The target is a glycosyltransferase subfamily 4-like N-terminal domain-containing protein from Actinomycetes, and the binder is an 85-residue minibinder.

Target sequence: MTTLLVTNDFPPRPGGIQSFVHNLALRQPPASLVVYASTWKGAAKFDADQPFEVVREPTKVLLPTPRAARRSAELARAYGCEAVWFGAAAPLGLLADGLRRRTGIERAVAQTHGHEVGWAALPGARGLLRRIGRGADVVTYLGSTPGYGWTAPCTG

Starting binder sequence: SDSREELKEELKEKEAIEKEIEQTLSDIEEFIEDLKKAIKSSSSSSDVDDLKEDIEFLEELYKEFKEMAKQLKELIKETKKEIAA

The predicted pose of the binder on its target:
Amino acid sequence: MTTLLVTNDFPPRPGGIQSFVHNLALRQPPASLVVYASTWKGAAKFDADQPFEVVREPTKVLLPTPRAARRSAELARAYGCEAVWFGAAAPLGLLADGLRRRTGIERAVAQTHGHEVGWAALPGARGLLRRIGRGADVVTYLGSTPGYGWTAPCTG
Amino acid sequence: SDSREELKEELKEKEAIEKEIEQTLSDIEEFIEDLKKAIKSSSSSSDVDDLKEDIEFLEELYKEFKEMAKQLKELIKETKKEIAA
């Protein structure tokens, strides 16, 4: 099984979410992962050291545009991906439904990072996360998810 | 636990989410500007159509996040009032 990781937050861009997503990616079996991420200075050198393929969109931010939808679908097909993992659920998780309809992806997971209760308090955010949830399981952490909905707290 | 301390923690969470929303708004603005520059330098009409499609999507996403920012500002104000009460 090969998984497509779609994430705006990935090294060498600095940050806690970037490090967390990268550490979790390193725990996957070799050759089981392809990363589609925005670029950052030093990306080519960083990517050469990774035990998985990293494909960089030539922008500093990755947003769920029609172009990103086409590119992620192309990658999923080219690498035979059966799953997609969104490193942060919003807004990139909006790609999930289209990927499942247009590729062999059967499983989509969209990760939150501990703010899901606060997001659920916003009507607009509930609508956005509901749309993401049509295509993806919204989870707090891979491997520690209670298995229900985008609002299930990991710590609570 | 102290209900004032619970409110302060809710406030911190809302403020963190506000920061995430404001960053996303800034990213969308910058991305739209880059796409507009790409349109001006493009010699292909099909490329221009694709860039405009991306801009239209991003403008709608911006409106959604802007509304969320507005809603969150009100919730933050309410929480601050409760802390002060």

Every structure and effect described here is a plausible but unverified prediction from a structural model; nothing was measured.

## Mutant 1: L72->A

The first mutant carried a single mutation in the binder's helix 2, L72->A. Predicted affinity was higher, and the mutant became the current lead. L72 had packed against the target's L122, and the much smaller A72 still did. Nearby, the binder's L75 gained contact with L122, while I21 on helix 1 lost its contact with the target's W119. A likely reason is size: a smaller side chain at 72 may leave room for L75 to share L122.

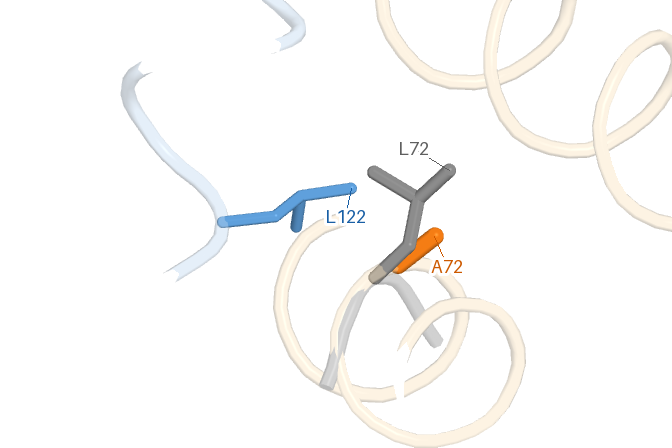
Close-up of L72->A beside the target's L122, with the old side chain in gray, the new one in orange and the target in blue. The close-ups each come from a single predicted structure, whose polar contacts are dashed; only those that persist from model to model count as bonds in the text.

## Mutant 2: I17->L

I17->L, on helix 1, was predicted to be harmful, and the current lead stayed in place. In the lead, I17 packed on the target's G118 and W119. L17 kept both neighbors and added L122, so the contacts do not explain the loss. They do show that an extra contact is no guarantee of a better prediction.

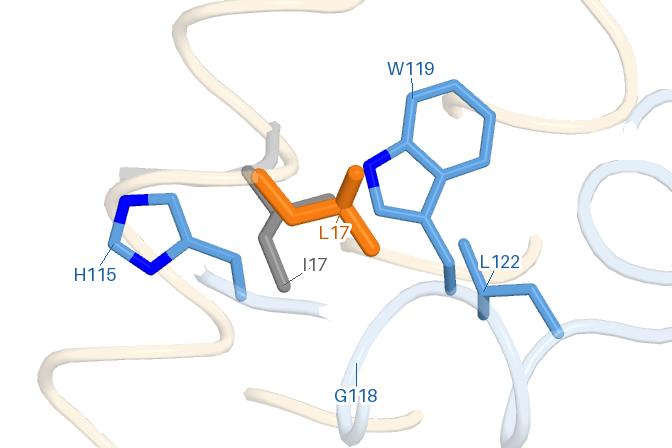
Close-up of I17->L with the target's H115, G118, W119 and L122.

## Mutant 3: D50->E and F57->L

These two helix 2 mutations were together predicted to be strongly damaging, so the lead was kept. E50 held the salt bridge that D50 had made with the target's R70, but the binder's E53 lost its own salt bridge to that arginine. F57 had packed on the target's P64, T65 and P66; L57 only grazed the two prolines. The shorter, non-aromatic leucine probably covers this stretch less well, though the pair cannot be separated here.

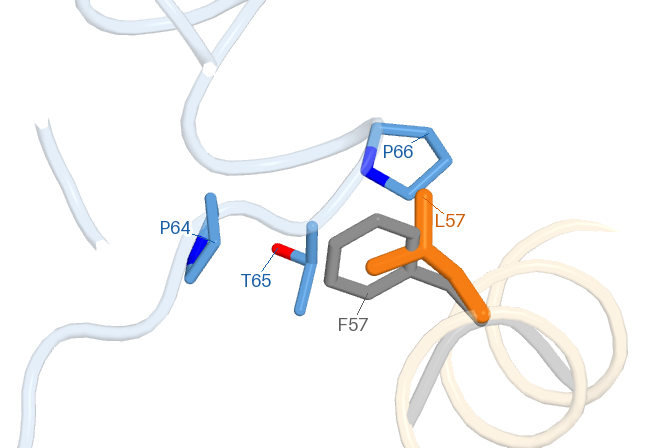
Close-up of F57->L with the target's P64, T65 and P66.

## Mutant 4: F31->Q, D54->L, F57->Y and F65->L

With one mutation on helix 1 and three on helix 2, this mutant had far lower predicted affinity and was not carried forward. The model could not place it reliably, so only the old contacts can be read. F31 had packed on the target's T59, V61 and L63, and F65 on P91 and L128. D54 had touched T65 and used its side chain to hydrogen-bond the backbone of R67. The loss probably reflects polar glutamine replacing a greasy ring, or leucine replacing a charged acid, but no single mutation can be blamed.

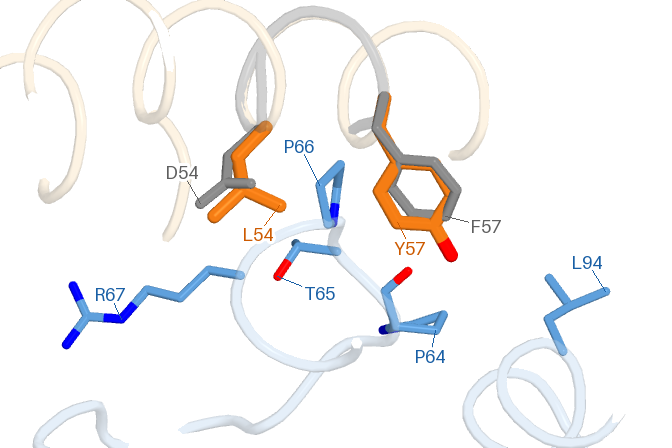
Close-up of F57->Y and D54->L, laid onto the earlier design's pose, with the target's P64, T65, P66, R67 and L94.

## Mutant 5: E20->D, F31->V, D50->E and F57->Q

As a set, these four mutations were predicted to be tolerated: affinity was about the same, and the lead did not change. On helix 1, D20 lost E20's hydrogen bonds to the target's H115 and W119, while V31 kept only L63 of the three residues F31 had touched. On helix 2, E50 still paired with R70, and Q57 kept only P66. Keeping the negative charge at 50 plausibly preserved the pairing with R70. How the set absorbed its other losses is not clear from the contacts.

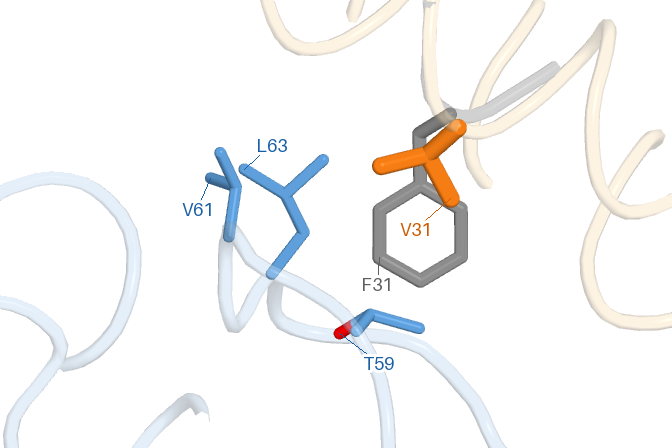
Close-up of F31->V with the target's T59, V61 and L63.

## Mutant 6: L61->V and Q71->K

This helix 2 pair was predicted to be severely harmful, and the lead stood. L61 had packed on the target's P91. Q71 had packed on P123 and hydrogen-bonded through its side chain to the backbone of G124. The mutant had no trustworthy pose, so its new contacts are unknown. One possible reason is that lysine brings a positive charge where a neutral amide had fitted, but the valine may matter just as much.

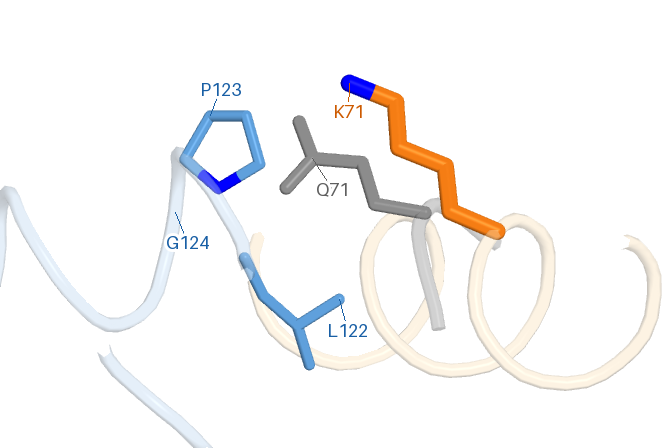
Close-up of Q71->K with the target's L122, P123 and G124.

## Mutant 7: F31->W, L58->S, F65->M and L75->I

Predicted affinity was much lower for this combination, which left the lead unchanged. F31 had sat against the target's T59, V61 and L63, and L58 on helix 2 against L63 and T65. Also on helix 2, F65 had covered P91 and L128, and L75 had covered L122. No reliable arrangement was predicted for the mutant. Small, polar serine is a poor replacement for leucine against L63, which may be part of the answer; the four effects remain tangled.

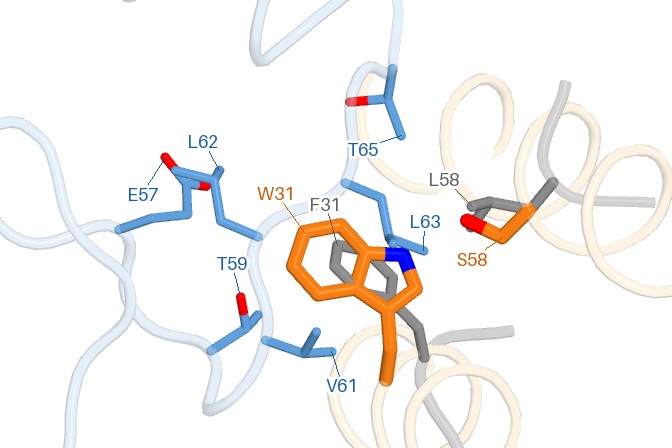
Close-up of F31->W and L58->S with the target's E57, T59, V61, L62, L63 and T65.

## Mutant 8: D54->Y

Here D54->Y was tested alone, and it was predicted to be highly damaging. The current lead remained. D54, on helix 2, had packed on the target's T65 and hydrogen-bonded through its side chain to the backbone of R67. The model gave no dependable pose for Y54. Tyrosine is bulky and lacks aspartate's negative charge, so it probably cannot fill the same role. With nothing else altered, the loss belongs to this position.

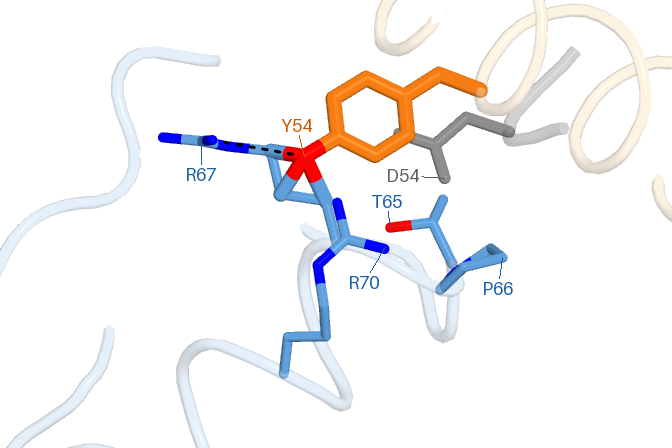
Close-up of D54->Y with the target's T65, P66, R67 and R70.

## Mutant 9: E20->Q and F57->Y

This pair was predicted to be harmless, with affinity about the same, and the lead was retained. Y57 packed on the target's P64, T65 and P66 as F57 had, and its side chain added a hydrogen bond to the backbone of P64. Q20 only brushed H115 and W119, losing E20's hydrogen bonds, though the binder's E13 gained one to H115. Elsewhere, L61 lost P91 and Q71 lost P123. These gains and losses may roughly cancel.

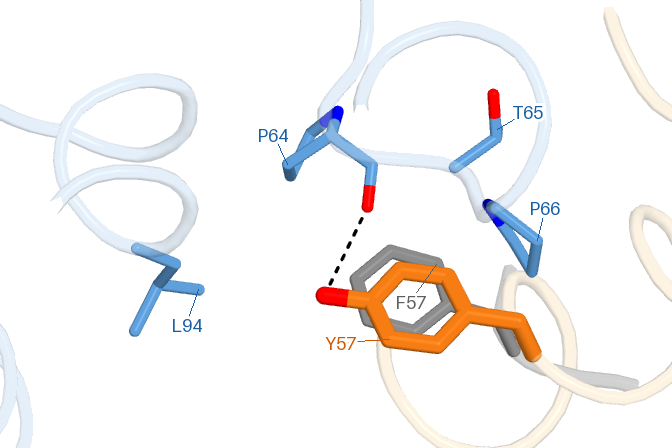
Close-up of F57->Y with the target's P64, T65, P66 and L94.

## Mutant 10: A16->K, E30->I, E53->F and L61->M

Two mutations on helix 1 and two on helix 2 gave a mutant predicted to be far worse than the lead, which was kept. A16 and E30 had made only slight contact, with the target's H115 and K60. E53 had packed on P66 and formed a salt bridge with R70, and L61 had packed on P91. The mutant's pose was too uncertain to interpret. Uncharged phenylalanine cannot form a salt bridge with R70, a likely contributor but not an isolated cause.

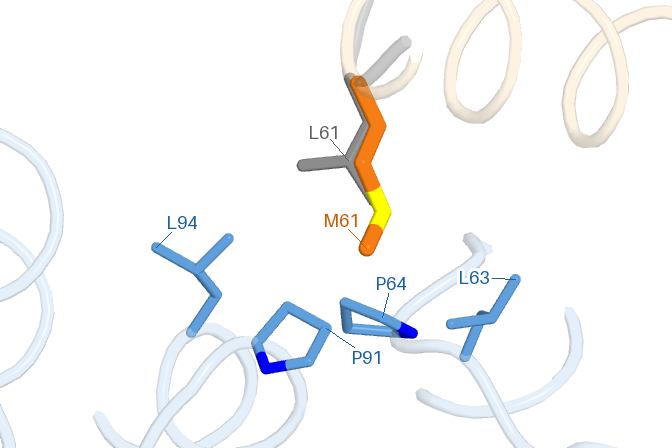
Close-up of L61->M, laid onto the earlier design's pose, with the target's L63, P64, P91 and L94.

## Mutant 11: D54->E and Q71->T

Predicted affinity was lower for this helix 2 pair, and the lead held. E54 kept the side-chain hydrogen bond to the backbone of the target's R67 and added one to T65. T71, by contrast, barely met P123 and lost Q71's hydrogen bond to the backbone of G124. L61 also lost P91. Threonine is shorter than glutamine, which probably explains the weaker contact at 71, but a cost from E54 cannot be excluded.

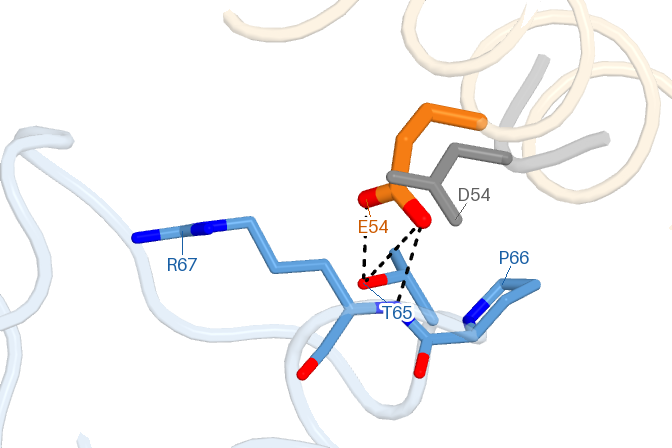
Close-up of D54->E with the target's T65, P66 and R67.

## Mutant 12: E13->S and F57->V

This pair was predicted to be advantageous and became the current lead. In the previous lead, E13 on helix 1 had no steady target contact, and S13 only lightly touched G118. On helix 2, V57 kept P66 but gave up the P64 and T65 contacts of F57. The contacts do not explain the gain, nor why valine fared well here when leucine at 57 had appeared in a losing pair.

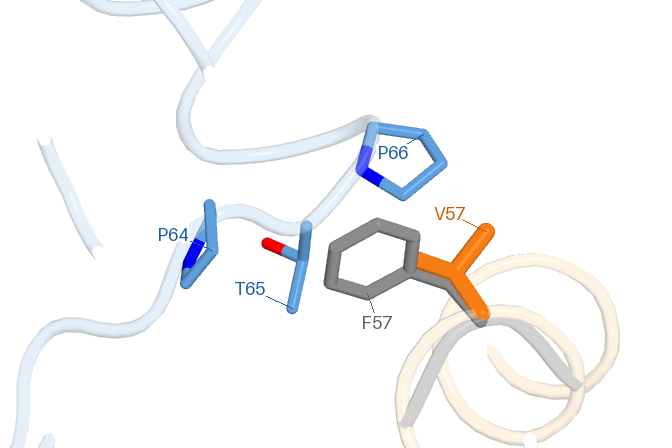
Close-up of F57->V with the target's P64, T65 and P66.

## Mutant 13: E56->A

E56->A, a single helix 2 mutation, was predicted to be tolerated, with no real change in affinity; the lead stayed. Neither E56 nor A56 had a steady contact with the target. Losing a charge probably matters little where the side chain meets nothing on the other protein.

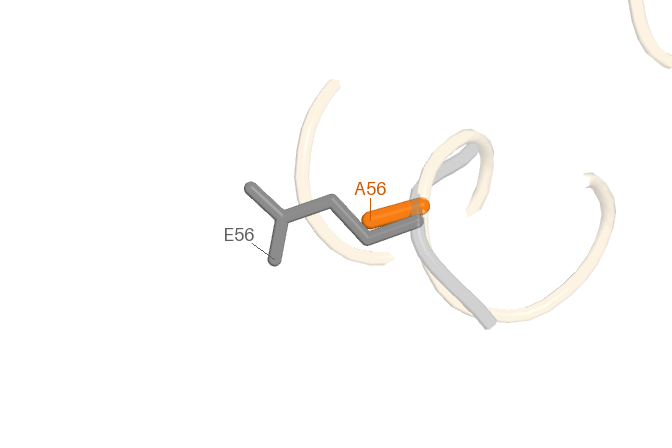
Close-up of E56->A, where no target residue is close enough to be drawn.

## Mutant 14: I28->T, D50->Q, D54->N and E64->Q

This mutant, with one mutation on helix 1 and three on helix 2, was predicted to be strongly harmful, so the lead was kept. I28 had only touched the target's L63, and D50 had only touched R70. D54 had packed on T65 and bonded to the backbone of R67, while E64 had formed a salt bridge with R131. No reliable pose emerged. The mutant replaced three acids with neutral side chains near target arginines, a plausible reason for the drop, though their shares are unknown.

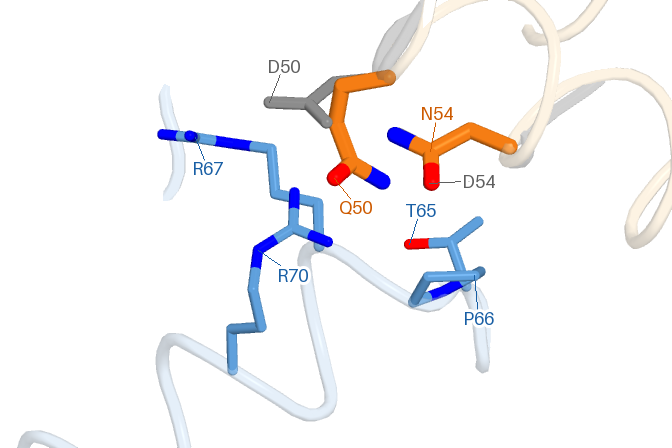
Close-up of D54->N and D50->Q, laid onto the earlier design's pose, with the target's T65, P66, R67 and R70.

## Mutant 15: I17->A, F31->Y, S41->A and F65->Y

Together these four mutations were predicted to be helpful, and the mutant replaced the lead. A17 still packed on the target's G118 and W119, and Y31 still covered T59, V61 and L63. On helix 2, Y65 kept P91 and L128 and added W119. Position 41 touched nothing before or after. The binder's I28 gained L63, while L75 lost A121. Tyrosine keeps phenylalanine's aromatic ring, which may be why both sites held their contacts, but the gain belongs to the set.

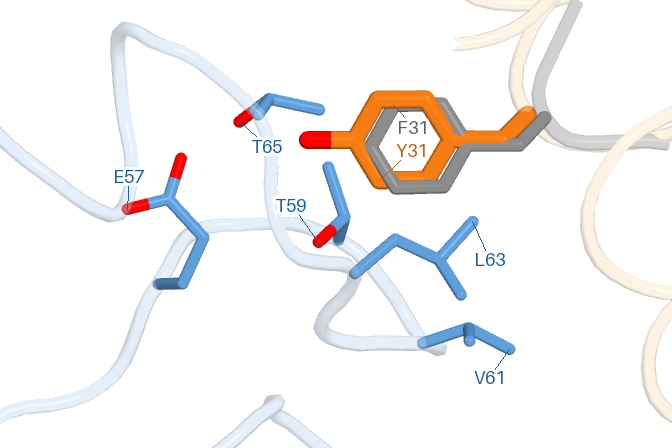
Close-up of F31->Y with the target's E57, T59, V61, L63 and T65.

## The final design

The last lead was also the best overall, with predicted affinity far higher than the start. It carries E13->S, I17->A, F31->Y, S41->A, F57->V, F65->Y and L72->A.

Final binder sequence: SDSREELKEELKSKEAAEKEIEQTLSDIEEYIEDLKKAIKASSSSSDVDDLKEDIEVLEELYKEYKEMAKQAKELIKETKKEIAA

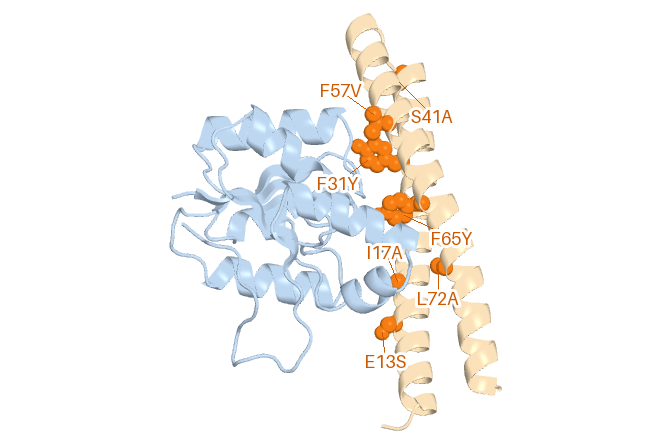
The whole final complex, with the target in pale blue, the binder in pale orange and the side chains that differ from the start as orange spheres.

## What this target wants from a binder

The predictions favor acids facing the target's arginine-rich edge. Position 54 is the clearest case: aspartate is preferred, tyrosine alone was strongly damaging, and leucine and asparagine appeared only in losing sets. Glutamate kept the contact there, but in a losing pair. Acids at 50 and 53 suit R70, and one at 64 suits R131, though their neutral replacements were never tested alone.

Against the greasy patches, an aromatic ring seems to serve best at 31, near V61 and L63, and at 65, near P91 and L128. Tyrosine at both belonged to a winning set; valine at 31 was tolerated in another. Small side chains suit the region around W119 and L122: alanine at 72 helped by itself, and alanine at 17 came with a gain, whereas leucine at 17 hurt.

Leucine at 61 and glutamine at 71 are best left alone, since every replacement there sat in a losing mutant. Position 57 is permissive but unpredictable: valine, tyrosine and glutamine all appeared in acceptable mutants, leucine in a poor one. Avoid swapping the contacting acids for neutral or bulky groups, and do not count contacts as proof of improvement.